# Editing a minibinder against an ArsR-type helix-turn-helix protein

The target was an HTH arsR-type domain-containing protein from Microbacterium, and the sequence used may represent just one domain of it.

Target sequence: MVRAGIIGYIRNHGASTRGEIATGTSLAVPTVAKALQALTSSGMLIADPPLEQAVRGQRIKYTVNDAAVSEMYFQLGIAIGEL

Starting minibinder, 90 residues: SSASESEEDEDVIVIVLLMIAMSFLQELIEDAKEDPNEDTVKKLEKVLEHAKRFYEIFMGDDDDIEEQIDELEDEVNEIIKKNKKKRKAQ

A model of the two together, with the target as the first chain:
């Protein structure tokens, strides 16, 4: 639920920093950081700047990769609705 | 995407879709036990693959659901194993 809630927050509020997400979802910052790393690694979120290019202290904005998320929803829905 | 009810319902959509997929997979498993064939086995593999990946990406923190998925995966793997063994015997 943590990961789905973070996606929902970002979709509803737009590009968001880790701190903004933690405040908005009432989650601990380390919990959000782990989820953001997992979601970014899977391609569901986009970090700007990309995490490998970010400098310490730089505010990273996360957005939802709508195409990737929609593809996950579509593929599961198609698999169960093809009968 | 807009600030619509569908975006506020993201958590609900994820849970409902996964529950429907798991229920559908259970039905396919029962069908495959009665009449295994290549098309049914392919559907089992496809639904299982997407359900597992969907859970891992969007949830990943629900021990009860994870256990249910693992049980379904075990059943699917047994059906695949039986079907593969049957084809070799031909």

The site was mostly helical. It joined the target's N-terminal stretch, from Met1 to Arg11, with Ser42, Met44 and a largely nonpolar helix face running from Val69 to Ile80. The binder met this surface with its second and third helices. Every structure and binding effect described here was computed rather than measured.

## Round 1: A21I and E56S

Binder Ala21, in helix 2, rested against target Leu76 and Ile80, while binder Glu56, in helix 3, made a backbone hydrogen bond to target Arg3. With A21I and E56S, predicted affinity was lower, so the starting sequence remained the working design.

The variant could not be placed reliably on the target. Isoleucine may have crowded a space suited to alanine, but no contacts were available to support this.

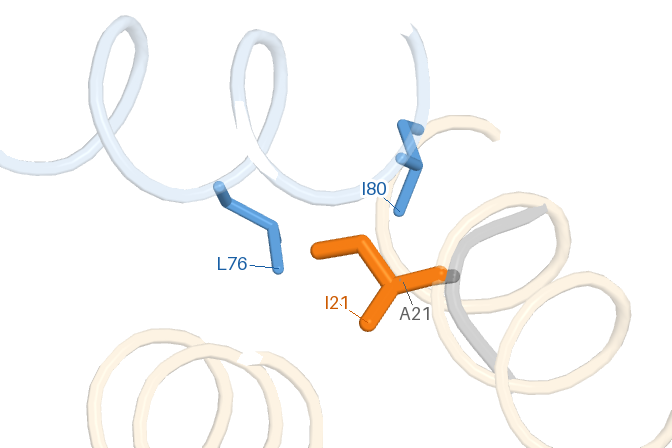
A21I near target Leu76 and Ile80, with the variant laid onto the earlier pose, the old side chain gray, the new one orange and target residues blue. Each close-up shows one of several predicted models, with close polar atoms joined by dashes; some don't hold up in repeat predictions, and the text doesn't count them.

## Round 2: V14M and F24V

In binder helix 2, Val14 touched target Ala4 and Tyr73, and Phe24 touched target Ile80. The variant carrying V14M and F24V was predicted to bind better and became the working design.

Met14 kept both partners and also reached target Ile7, while Val24 met target Leu83. Binder Phe58 lost contact with target Tyr73. The longer, flexible methionine plausibly filled more nonpolar space, although neither edit was tested alone.

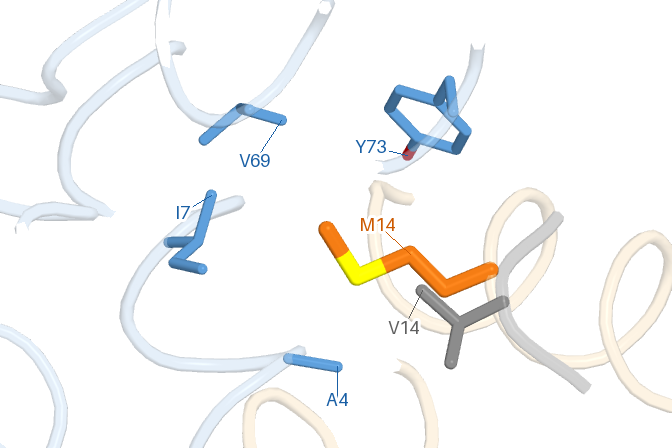
V14M among target Ala4, Ile7, Val69 and Tyr73.

## Round 3: K46R and I57M

K46R altered a helix 3 lysine that touched target Ala79 and formed a salt bridge with target Glu82. I57M replaced an isoleucine lying against target Ser42, Met44 and Met72, its backbone hydrogen-bonded to target Arg3. Computed binding went down sharply, and both edits were dropped.

No dependable complex emerged. The edits preserved charge and nonpolar character respectively, so side-chain shape may have mattered.

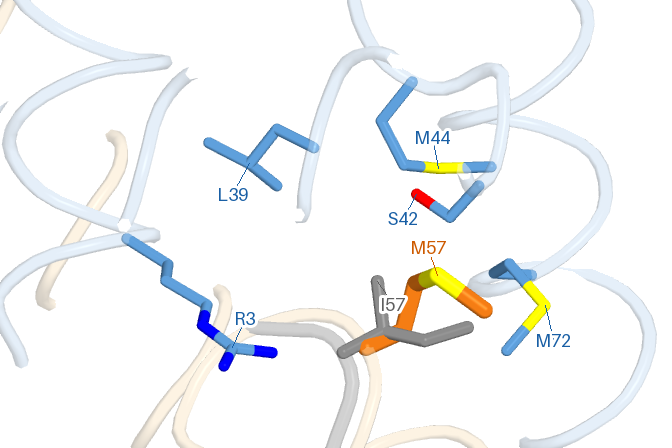
I57M with target Arg3, Leu39, Ser42, Met44 and Met72.

## Round 4: L28M, K46E and I57T

Binder Leu28 touched target Leu83, Lys46 still paired with target Glu82, and Ile57 still lay by target Ser42, Met44 and Met72. Together, L28M, K46E and I57T were expected to enhance affinity, and all were carried forward.

Met28 had no stable partner, and Glu46 only grazed target Ala79. Thr57 retained both target methionines and the backbone bond to target Arg3. Binder Val24 and Lys43 lost target Leu83. These changes were mostly losses and did not explain the gain.

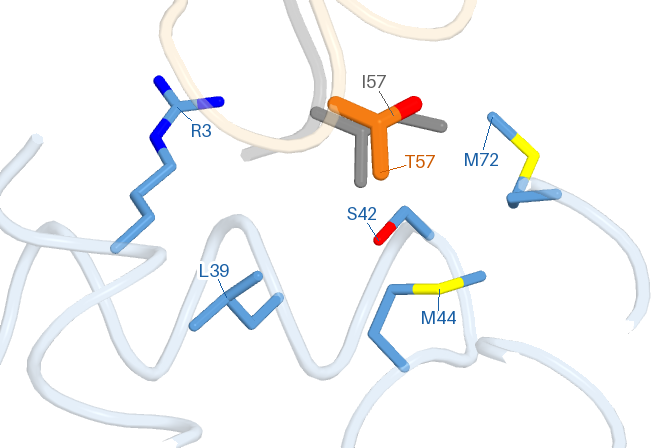
I57T with target Arg3, Leu39, Ser42, Met44 and Met72.

## Round 5: F54Y and G60A

F54Y added a hydroxyl to a helix 3 ring seated against target Met72, Tyr73 and Leu76. G60A added a methyl to a loop residue that skimmed target Arg3. The pair was predicted to bind worse and was discarded.

Both positions kept their contacts. Binder Lys43 gained a hydrogen bond to the backbone of target Ala79, but binder Glu10 lost target Ile7 and its hydrogen bond to target Tyr73. A hydroxyl may have been costly to bury among largely nonpolar neighbors.

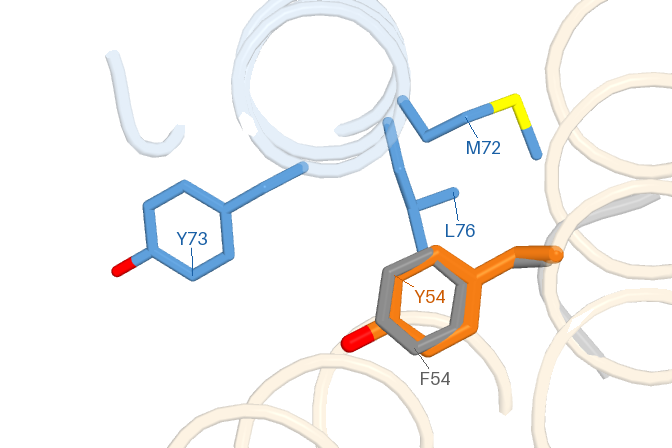
F54Y beside target Met72, Tyr73 and Leu76.

## Round 6: E10F, I20K, H50L and R53K

In binder helix 2, Glu10 touched target Ile7 and Gly8, with a salt bridge to target Arg11 and a hydrogen bond to target Tyr73; Ile20 just brushed target Ile80. In helix 3, His50 met target Gln75, Leu76 and Ala79, and Arg53 met target Met72. After E10F, I20K, H50L and R53K, predicted affinity was much higher, and this became the working design.

Phe10 spread across target Ala4, Ile7, Gly8, Arg11 and Val69, and Lys20 formed a salt bridge with target Glu82. Leu50 kept target Gln75 and Leu76, and Lys53 kept target Met72. Elsewhere, binder Lys43 gained a hydrogen bond to the backbone of target Ala79, while binder Met14, Phe54 and Thr57 shed some contacts. Broad aromatic packing and the new charge pair were plausible contributors, though their shares could not be separated.

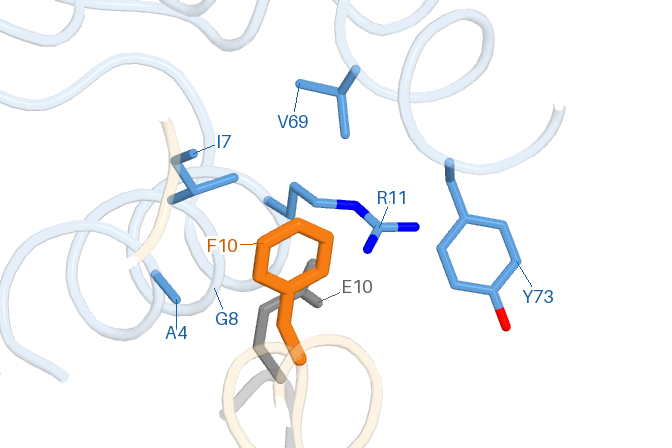
E10F among target Ala4, Ile7, Gly8, Arg11, Val69 and Tyr73.

## Round 7: F10W, E46R, A51L and F58S

F10W enlarged the ring lying between target Ile7, Arg11 and Val69. F58S removed a helix 3 ring that contacted target Ile7, Met44, Val69 and Met72. E46R and A51L changed residues in marginal contact with target Ala79 and Leu76, respectively. The set was expected to reduce affinity greatly and was not kept.

Ser58 retained only a backbone hydrogen bond with target Ala4, and Trp10 lost target Gly8. Arg46 and Leu51 hardly reached the target. The space vacated by binder Phe58 seemed the likeliest cause, though it was not isolated.

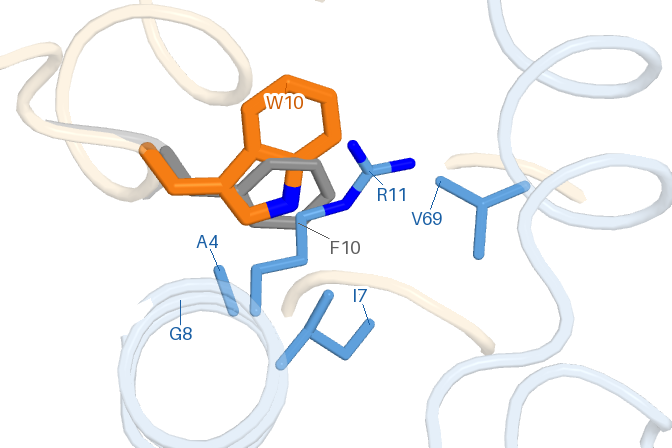
F10W with target Ala4, Ile7, Gly8, Arg11 and Val69.

## Round 8: E7Y, L17F, L50Q and K53R

Binder Glu7, in helix 1, had no lasting target contact. Binder Leu17 leaned on target Tyr73 and Leu76, Leu50 on target Gln75 and Leu76, and Lys53 on target Met72. With E7Y, L17F, L50Q and K53R, computed binding went far down, leaving the working design unchanged.

The binding geometry was uncertain. A bulkier residue at 17 or a polar one at 50 could have disturbed packing around target Leu76.

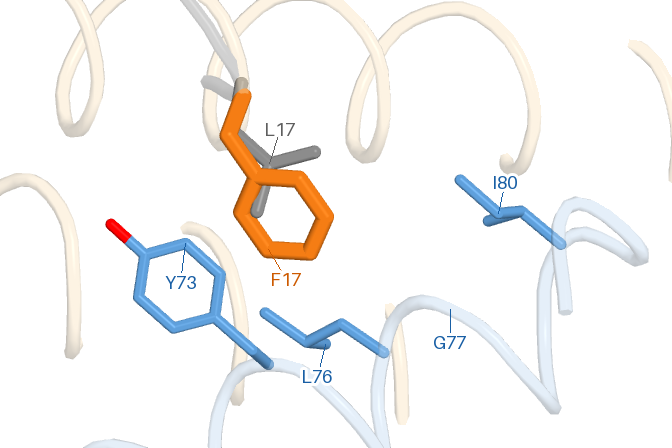
L17F beside target Tyr73, Leu76, Gly77 and Ile80.

## Round 9: I13A, K20Q and D61I

I13A shortened a helix 2 side chain touching target Tyr73, K20Q neutralized the partner of target Glu82, and D61I replaced a loop residue at the fringe of target Arg3. Predicted affinity was lower, and the edits were set aside.

Gln20 still touched target Glu82 but made no salt bridge. Ala13 scarcely reached target Tyr73, and Ile61 had no regular partner. Lost charge pairing and packing may have outweighed new contacts from binder Glu7 to target Gly8 and Tyr9.

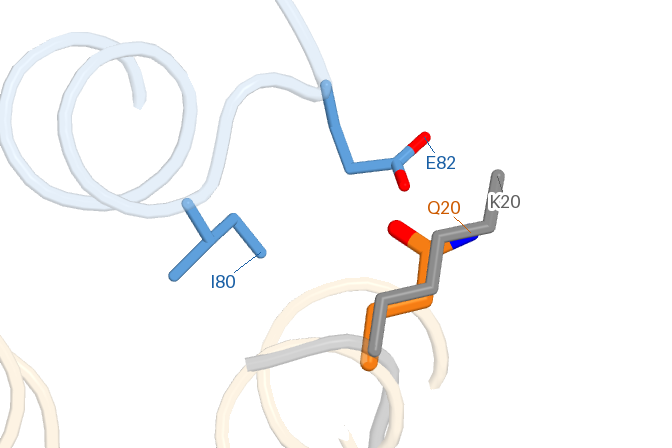
K20Q near target Ile80 and Glu82.

## Round 10: F10I, I13Q, V24I and L50Y

Binder Phe10 covered the patch around target Ile7, Ile13 met target Tyr73, Val24 now met target Ile80, and Leu50 met target Gln75 and Leu76. F10I, I13Q, V24I and L50Y left computed binding about the same and were not adopted.

Ile10 touched only target Ile7, and Gln13 made little contact with target Tyr73. However, Ile24 kept target Ile80, Tyr50 added target Ala79, and binder Val47 and Phe54 gained target Ile80 and Met72, respectively. Gains along helix 3 may have offset losses along helix 2.

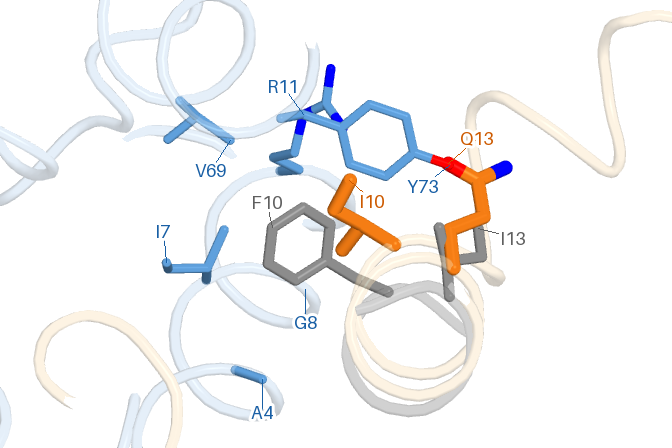
F10I and I13Q with target Ala4, Ile7, Gly8, Arg11, Val69 and Tyr73.

## Round 11: V24I and F58W

V24I enlarged the residue beside target Ile80, and F58W enlarged the ring among target Ile7, Met44, Val69 and Met72. This variant was predicted to bind far worse and was dropped.

Ile24 kept its partner. Trp58 added packing with target Ala4 and Leu39 but lost the backbone-to-backbone hydrogen bond with target Ala4. Since V24I had also appeared in the neutral round 10, suspicion fell on tryptophan, whose bulk may have pushed the backbones apart despite its extra contacts.

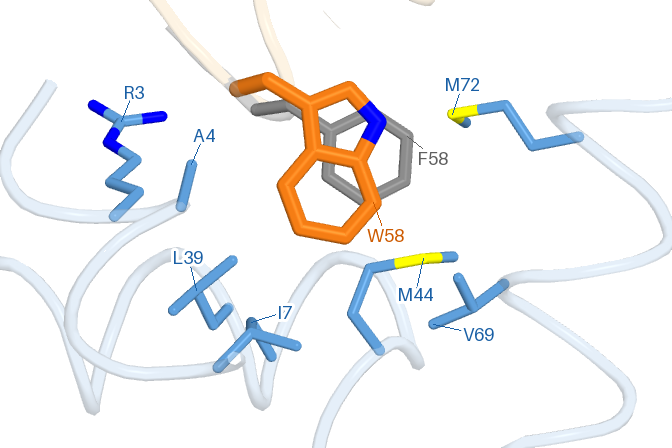
F58W among target Ala4, Ile7, Leu39, Met44, Val69 and Met72.

## Round 12: D11W, A21E and K53W

Binder Asp11 lay against target Ala4, Ala21 against target Leu76 and Ile80, and Lys53 against target Met72. Predicted affinity was much lower with D11W, A21E and K53W, so none was retained.

No trustworthy arrangement was found for the complex. Burying glutamate between nonpolar side chains would be costly, and enlarging binder Ala21 had also accompanied a loss in round 1. Either tryptophan could have contributed too.

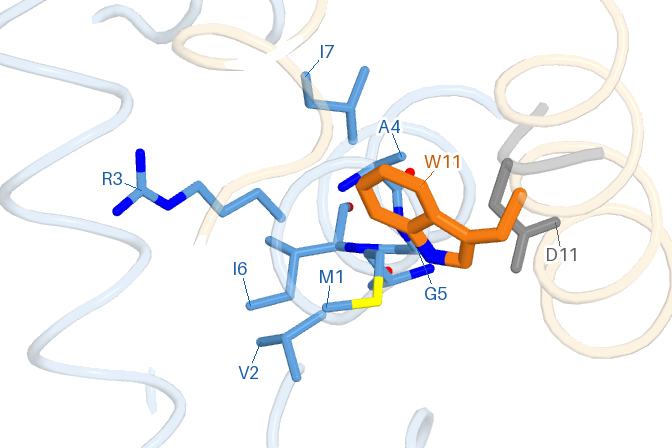
D11W near target Met1, Ala4 and Gly5, with the variant laid onto the earlier pose.

## Round 13: D11A and V24F

D11A trimmed the aspartate next to target Ala4, and V24F restored the original phenylalanine next to target Ile80. Computed binding went up, and both edits entered the working design.

Each position kept its partner, while binder Val47 gained target Ile80 and binder Phe54 regained target Met72. Removing a charge beside a nonpolar surface may have helped. The ring's role was unclear, because the opposite edit had accompanied a gain in round 2.

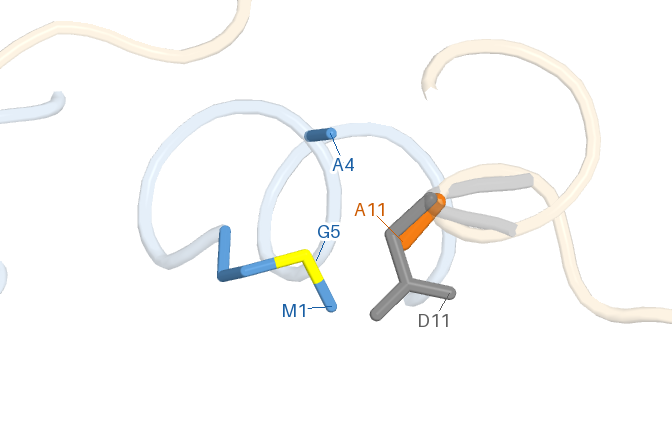
D11A beside target Met1, Ala4 and Gly5.

## Round 14: F10L and L17I

Binder Phe10 spanned target Ala4, Ile7, Gly8, Arg11 and Val69, and binder Leu17 sat on target Tyr73, Leu76 and Gly77. F10L with L17I was expected to reduce affinity, and the working design stood.

Leu10 reached only target Ile7, whereas Ile17 kept its partners and added target Glu82. Binder Met14 and Phe54 both lost target Tyr73. As in round 10, an aliphatic residue at 10 covered less surface, perhaps this time without enough compensation.

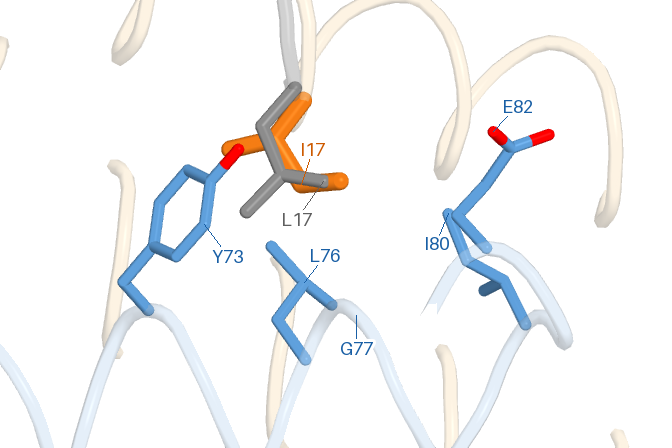
L17I with target Tyr73, Leu76, Gly77, Ile80 and Glu82.

## Round 15: E7S, I13M and D62E

Neither binder Glu7 nor the binder's loop residue Asp62 engaged the target consistently, while Ile13 touched target Tyr73. With E7S, I13M and D62E, predicted affinity was essentially unchanged, and the edits were not kept.

Ser7 hydrogen-bonded to target Asn12 and to the backbone of target Gly8 and Tyr9. Glu62 bonded to the backbone of target Met1, binder Asp61 paired with target Lys34, and Met13 kept target Tyr73. Such peripheral polar bonds may merely have replaced bonds to water.

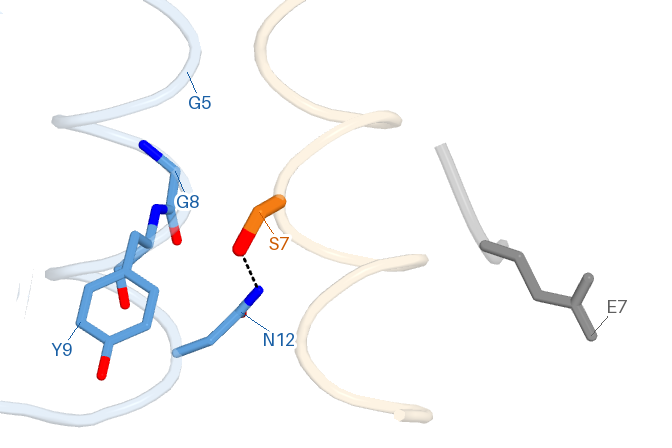
E7S near target Gly5, Gly8, Tyr9 and Asn12, with the old binder laid onto the new pose.

## Round 16: E7S and E56D

E7S again replaced the unengaged glutamate, while E56D shortened the residue whose backbone bonded to target Arg3. The variant was predicted to bind about as well as the working design, which stayed in place.

Ser7 touched target Gly8 and Tyr9, hydrogen-bonding to the latter's backbone. Asp56 preserved the link to target Arg3, as was reasonable for a bond made through the backbone.

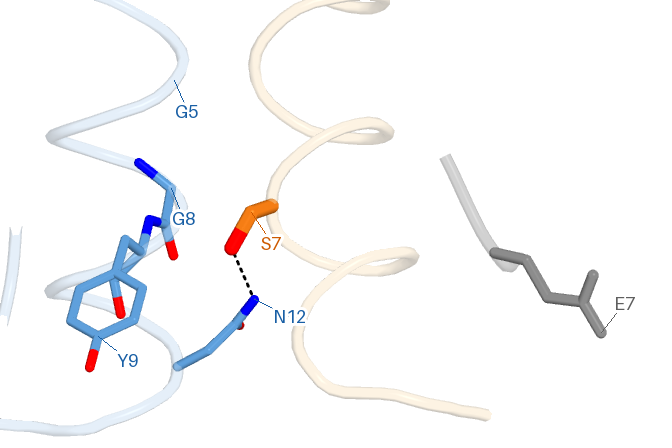
E7S beside target Gly5, Gly8, Tyr9 and Asn12, with the old binder superimposed on the new pose.

## Round 17: E7S, F54T and G60P

Here E7S, at the free helix 1 position, came with F54T and G60P. Binder Phe54 contacted target Met72, Tyr73 and Leu76, and Gly60 lightly touched target Arg3. Computed binding went down steeply, and the set was discarded.

Thr54 held only target Leu76, and binder Leu17 lost target Gly77. Ser7 met target Gly5 and Gly8, and Pro60 met target Arg3. E7S had been tolerated twice, which pointed to the missing ring, a loop stiffened by proline, or both.

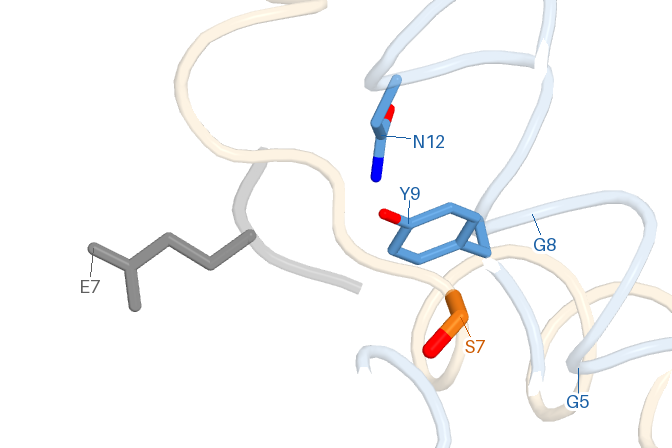
E7S with target Gly5, Gly8, Tyr9 and Asn12, the old binder overlaid on the new pose.

## Round 18: S6G, I13M and E71K

Binder Ser6, in helix 1, and Glu71, in helix 4, had no persistent target partners, and Ile13 lay against target Tyr73. S6G, I13M and E71K were expected to leave affinity about the same and were not carried forward.

Met13 maintained the contact, while binder Gly6 and Lys71 remained unengaged. Either nonpolar side chain apparently served at position 13.

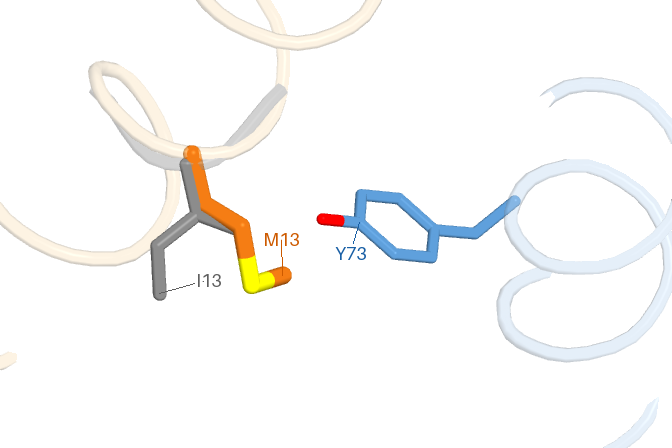
I13M beside target Tyr73.

## The final design and the target's preferences

The best design overall came from round 13 and was predicted to bind far better than the start, with a confidently modelled interface. It carried E10F, D11A, V14M, I20K, L28M, K46E, H50L, R53K and I57T.

Final sequence: SSASESEEDFAVIMIVLLMKAMSFLQEMIEDAKEDPNEDTVKKLEEVLELAKKFYETFMGDDDDIEEQIDELEDEVNEIIKKNKKKRKAQ

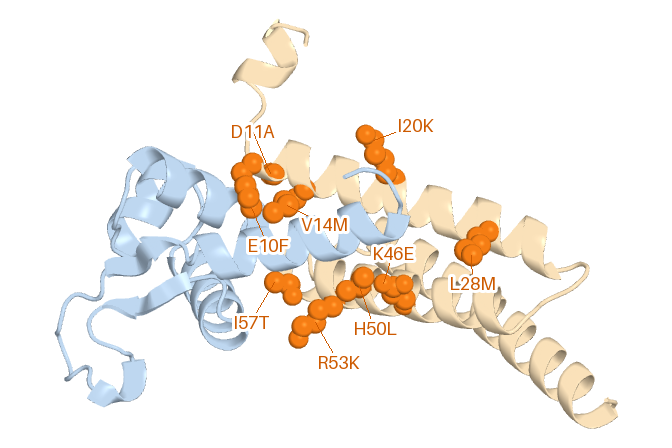
The final complex, with the target pale blue, the binder pale orange and side chains that differ from the start as orange spheres.

The predictions favored a mostly nonpolar face across binder helices 2 and 3, although grouped edits made each positional preference an inference. Phenylalanine suited position 58, among target Ile7, Met44, Val69 and Met72, with its backbone bonded to target Ala4. It also suited position 54, against target Met72, Tyr73 and Leu76, and position 10, across the target's N-terminal helix, though isoleucine at 10 was tolerated in one combination.

Around these rings, the favored binder had methionine at 14 and leucine at 17 against target Tyr73, alanine at 11 and 21, and hydrophobic residues at 24, 47 and 50 along target Gln75 to Ile80. Threonine at 57 met target Met44 and Met72, and lysine at 20 complemented target Glu82.

The predictions disfavored variants that enlarged binder position 21, shrank or enlarged the ring at 58, altered 54 together with Gly60, or replaced Leu17. Extra hydrogen bonds at the rim brought no computed benefit.